# Tuning a minibinder against a DUF4304 protein

The target is a DUF4304 domain-containing protein from Actinomadura.

Target sequence: MTRTQTGVEVRKAQLNDAAPRSQARLPSGLVRLDEELRRLGWATSPRFGDSLPSLLVYCAQTPHFGETVTVRPGTRPGQWWYVASGGERLADYPDAALAAARLTSTLLPWVRAALGHPPSPSQPLTIFELRRRLPDVPCWWGHRTREWWAMVGEGDDFRLVHAATVDDLARAIATAQQRHR

Starting binder: MVTAEELIRRIRERAYRHGALSAEKRYRLAILEIIVRQEARRQGGGLSSPEVRRYLAVADDIIDD

All structures and binding changes here are computed predictions, not measurements.

## Trial 1: Arg28 and Gln38

In the binder's second helix, arginine 28 changes to methionine and glutamine 38 to arginine. Arg28 lies against the target's Trp140 and Met151, while Gln38 hydrogen-bonds to the target backbone at Asp157 and Phe158.

Predicted affinity increases, and both substitutions are kept. Met28 meets the same hydrophobic partners without bringing a charge, and Arg38 forms a salt bridge with Asp157, though near the target's positive Arg159. Either could explain the gain.

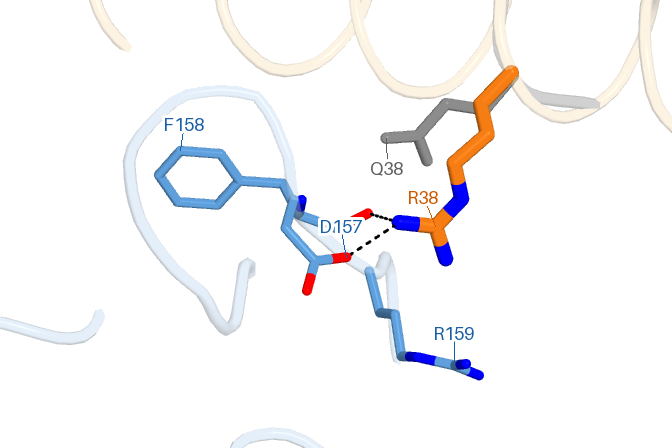
Glutamine 38 (old, gray) to arginine (new, orange), with the target's Asp157, Phe158 and Arg159 in blue. Here and below, any dashes link polar atoms that lie close in one sampled model; only those that persist from model to model count as bonds in the text.

## Trial 2: Ile62

Isoleucine 62, in the third helix, becomes aspartate. The isoleucine rests on the target's Trp140.

This is predicted to destabilize the complex severely, and no reliable binding arrangement emerges. Covering a tryptophan with a carboxylate probably costs hydration while sacrificing hydrophobic contact.

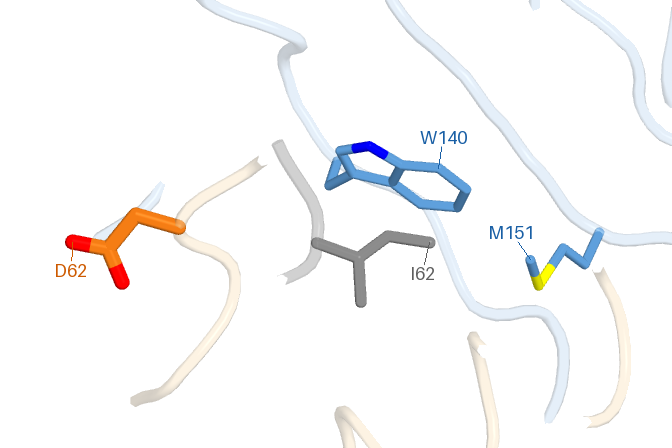
Isoleucine 62 to aspartate, beside the target's Trp140 and Met151.

## Trial 3: Met28 and Ile35

Methionine 28 goes to tryptophan and isoleucine 35 to leucine. Met28 touches the target's Trp140 and Met151; Ile35 lies along its Phe158, Arg159 and Leu160.

Predicted affinity decreases sharply, and the binder's placement becomes uncertain. Both replacements are hydrophobic, so shape may be at fault: tryptophan is bulkier, and leucine branches differently. Their effects cannot be separated.

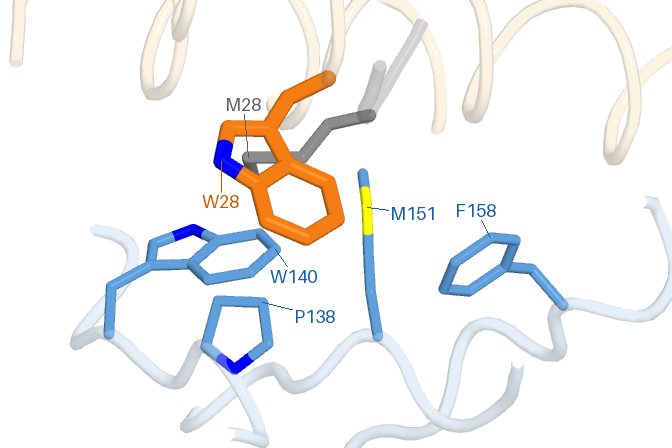
Methionine 28 to tryptophan, among the target's Pro138, Trp140, Met151 and Phe158.

## Trial 4: Asp60 and Asp61

Aspartate 60 becomes asparagine and aspartate 61 glutamine. Both contact the target's Arg144. Asp61 forms a salt bridge with it and hydrogen-bonds to the backbone there and at His143.

The pair is predicted to weaken binding greatly, leaving no dependable model of the complex. Losing Asp61's charge pairing is a plausible cause, though both positions are neutralized together.

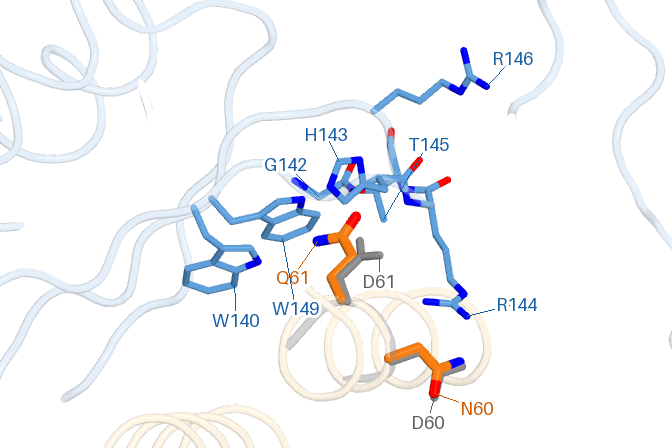
Aspartate 60 to asparagine and aspartate 61 to glutamine, by the target's Gly142, His143, Arg144 and Thr145.

## Trial 5: Ile35 and Ala57

Isoleucine 35 to leucine now accompanies alanine 57 to glutamine. Ile35 covers the target strand from Phe158 to Leu160, while Ala57 only grazes the target's Arg144 and Thr145.

A steep decrease in predicted affinity follows, with no trustworthy docking. Leu35 is shared with trial 3, which casts suspicion on it, but it is never tested alone.

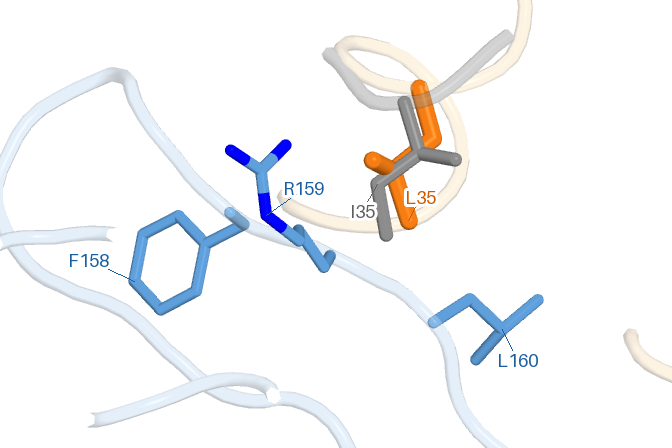
Isoleucine 35 to leucine, with the target's Phe158, Arg159 and Leu160.

## Trial 6: Tyr27 and Ile34

Tyrosine 27 changes to phenylalanine and isoleucine 34 to alanine. Tyr27 brushes the target's Phe158, and Ile34 leans on its Asp156.

These substitutions are predicted to weaken binding. Neither new residue holds a consistent target contact. Alanine is probably too short to reach Asp156, although the missing tyrosine hydroxyl may also matter.

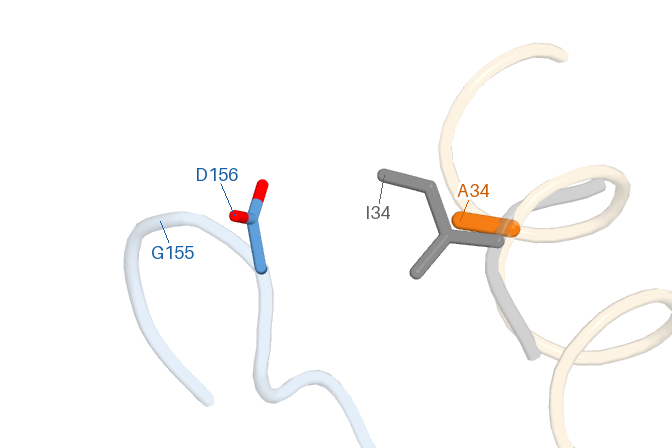
Isoleucine 34 to alanine, near the target's Gly155 and Asp156.

## Trial 7: Asp61

Aspartate 61 alone becomes histidine. The aspartate nestles against the target loop at His143 and Arg144, making backbone hydrogen bonds and a salt bridge.

The swap is predicted to destabilize the complex greatly, and the binder finds no convincing position. Together with trial 4, this suggests the loop needs a compact, negatively charged partner.

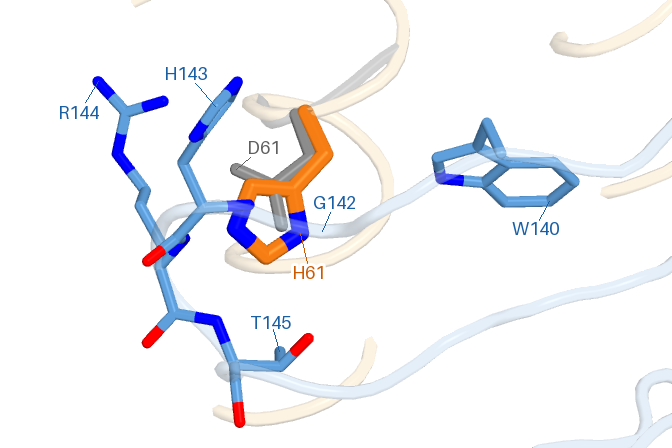
Aspartate 61 to histidine, with the target's Trp140 and Gly142 through Thr145.

## Trial 8: Leu32

Leucine 32, which only lightly contacts the target's Met151 and Leu160, changes to proline.

Predicted affinity decreases drastically, and the arrangement of the complex is unresolved. Proline cannot donate a backbone hydrogen bond, so it likely distorts the helix carrying the binder's Met28, Ile31 and Ile35.

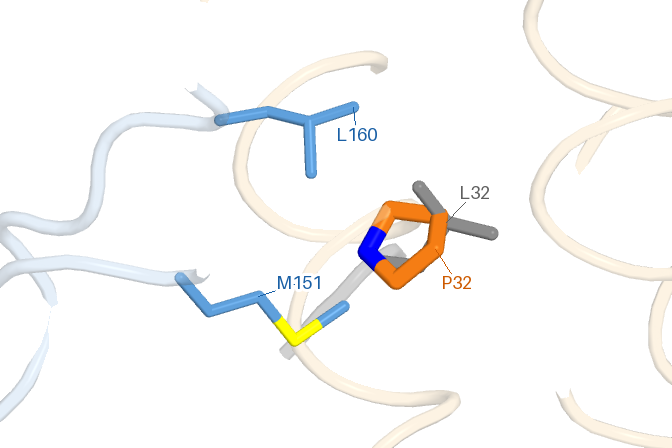
Leucine 32 to proline, opposite the target's Met151 and Leu160.

## Trial 9: Asp60

Aspartate 60 becomes leucine. It sits against the target's Arg144, with a backbone hydrogen bond but no salt bridge.

Leucine is predicted to stabilize the complex and joins the best design so far. Both contacts persist. Arginine has a hydrocarbon stem beneath its charged tip, which leucine may cover better than aspartate does.

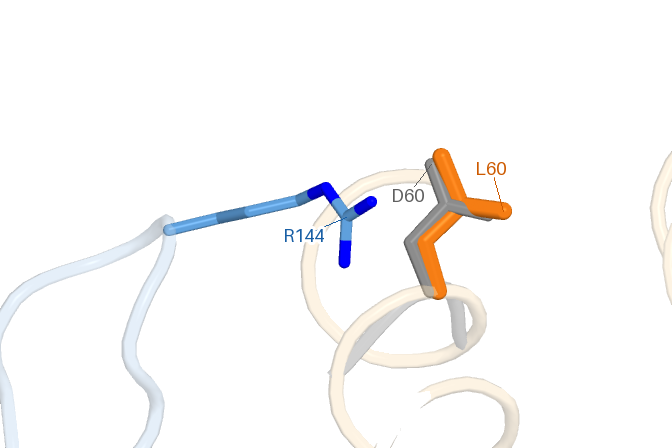
Aspartate 60 to leucine, against the target's Arg144.

## Trial 10: Met28 and Asp64

Methionine 28 goes to threonine and aspartate 64 to alanine. Met28 contacts the target's Trp140 and Met151, while Asp64 forms a salt bridge with its Arg144.

Together they are predicted to weaken binding severely, with no credible placement. Threonine shortens a hydrophobic side chain and alanine removes a charge; either loss could be responsible.

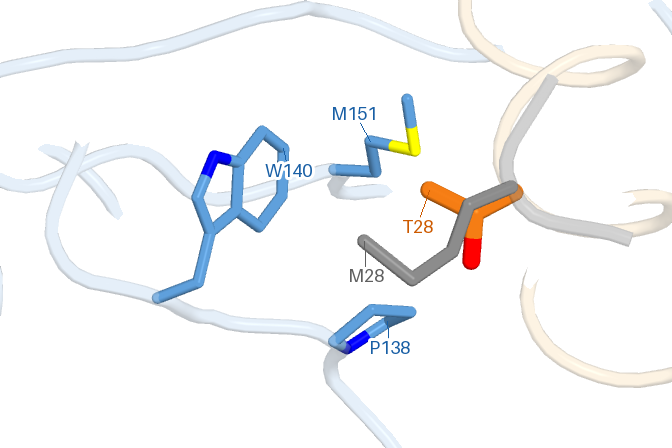
Methionine 28 to threonine, facing the target's Pro138, Trp140 and Met151.

## Trial 11: Asp65

The binder's C-terminal aspartate 65 becomes alanine. It makes only glancing contact with the target's Arg21 and Arg38.

Predicted affinity is essentially unchanged, so the aspartate stays. Ala65 makes a backbone hydrogen bond to the target's Arg38, which needs no particular side chain. The acid apparently contributes little here.

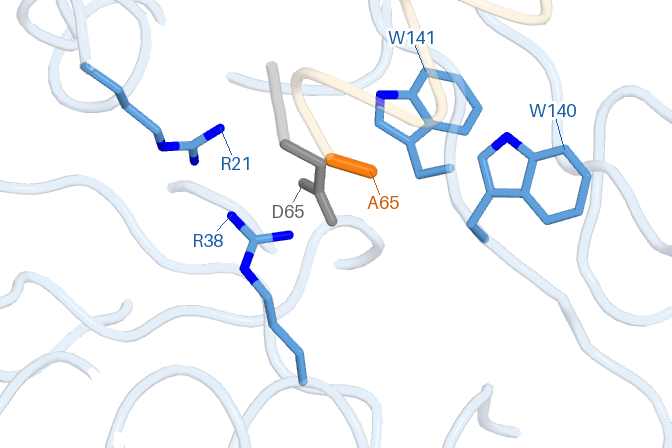
Aspartate 65 to alanine, with the target's Arg21, Arg38, Trp140 and Trp141.

## Trial 12: Ala57 and Val58

Alanine 57 and valine 58, in the third helix, both change to isoleucine. Ala57 skims the target's Arg144 and Thr145, and Val58 touches its Trp149.

The pair is predicted to strengthen binding and is carried forward. Ile57 reaches Arg144, Ile58 retains Trp149, and the binder's Asp61 gains a hydrogen bond to the target backbone at Thr145. Fuller packing may outweigh two lost contacts: binder Arg54 with target Glu147, and binder Tyr55 with target Leu160.

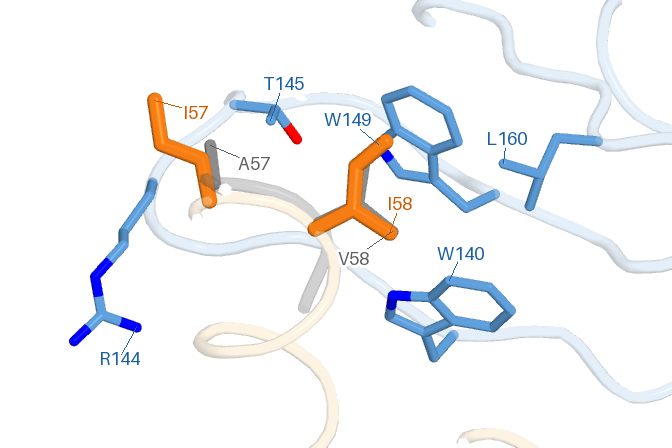
Alanine 57 and valine 58 to isoleucine, with the target's Arg144, Thr145 and Trp149.

## Trial 13: Asp65

Aspartate 65 to alanine is tried on the updated design, where the aspartate has a salt bridge and a backbone hydrogen bond with the target's Arg38.

This time predicted affinity increases, and alanine is kept. Ala65 settles against the target's Trp140, while the binder's Asp61 adds another hydrogen bond to the target's Thr145. The isoleucines from trial 12 may position the helix end differently, letting a small nonpolar residue help.

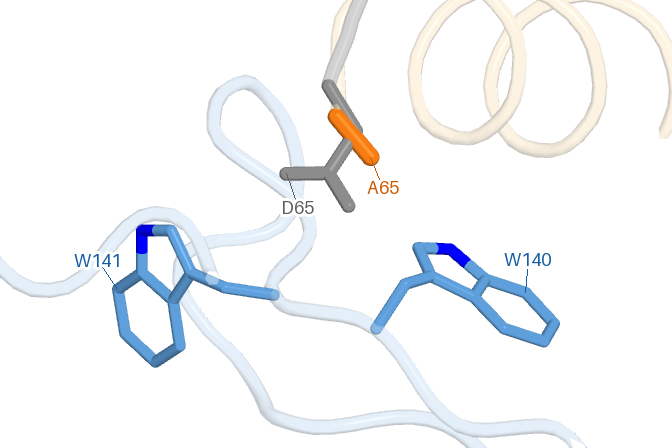
Aspartate 65 to alanine, next to the target's Trp140 and Trp141.

## Trial 14: Arg54 and Ile62

Arginine 54 becomes asparagine and isoleucine 62 tyrosine. Arg54 has marginal contact with the target's Trp149 and His162; Ile62 presses on its Trp140.

The combination is predicted to destabilize the complex heavily, leaving the docking in doubt. Tyrosine may be too large at a position already sensitive in trial 2, but Asn54 could contribute.

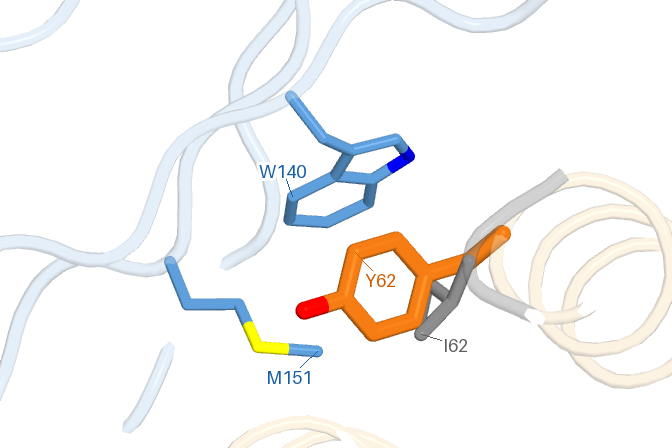
Isoleucine 62 to tyrosine, by the target's Trp140 and Met151.

## Trial 15: Leu60

Leucine 60 changes to valine. The leucine lies along the target's Arg144 and shares a backbone hydrogen bond with it.

Predicted affinity decreases. Val60 still touches Arg144, but the hydrogen bond disappears. Valine is shorter and less suited to helices, so it may shift the local backbone.

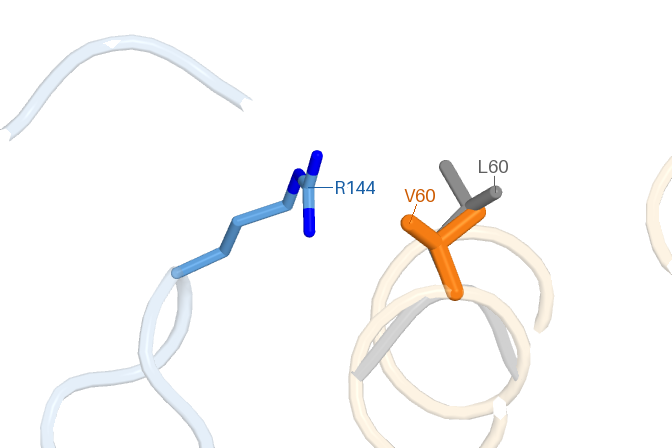
Leucine 60 to valine, alongside the target's Arg144.

## Trial 16: Ile31 and Ile58

Isoleucine 31 becomes tyrosine, and isoleucine 58 reverts to valine. Ile31 contacts the target's Met151 and Phe158, and Ile58 its Trp149.

This is predicted to weaken binding greatly. Both positions keep their partners. The binder's Tyr27 loses the target's Pro138, while the binder's Arg38 gains a salt bridge with the target's Asp157. These contacts do not explain so large a drop. Crowding by Tyr31 is possible, since earlier designs tolerate Val58.

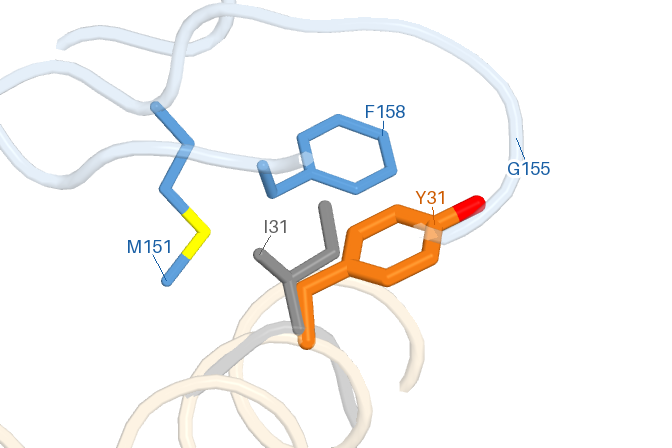
Isoleucine 31 to tyrosine, with the target's Met151, Gly155 and Phe158.

## What this target wants

The best design comes from trial 13 and carries Met28, Arg38, Ile57, Ile58, Leu60 and Ala65. Its interface is confidently modelled, and its predicted affinity is far above the starting binder's.

Final sequence: MVTAEELIRRIRERAYRHGALSAEKRYMLAILEIIVRREARRQGGGLSSPEVRRYLIIALDIIDA

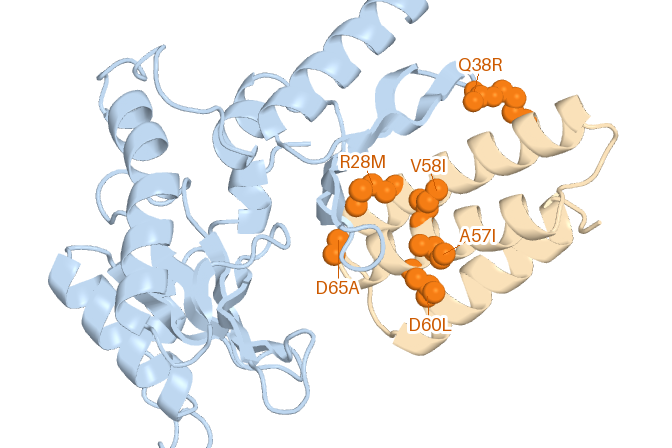
The final complex, with the target pale blue, the binder pale orange and substituted side chains as orange spheres.

The predictions favor medium-sized, nonaromatic hydrophobic side chains over the target's strands. The binder's Met28, Ile31, Ile35, Ile58 and Ile62 cover the target's Trp140, Trp149, Met151, Phe158 and Leu160, with a small Ala65 also meeting Trp140. Nearby, the binder's Ile34 rests on the target's Asp156, and its Arg38 hydrogen-bonds to the target backbone at Asp156 and Phe158.

Around the target's Arg144, they favor a mix: binder Asp61 and Asp64 pair with the charge, while Ile57 and Leu60 supply nonpolar contact.

They argue against replacing Asp61, putting an acid at 62, shortening Leu60 to valine or placing proline in the second helix. Aromatics at 28, 31 or 62 and leucine at 35 also look risky, though each appears only alongside another substitution.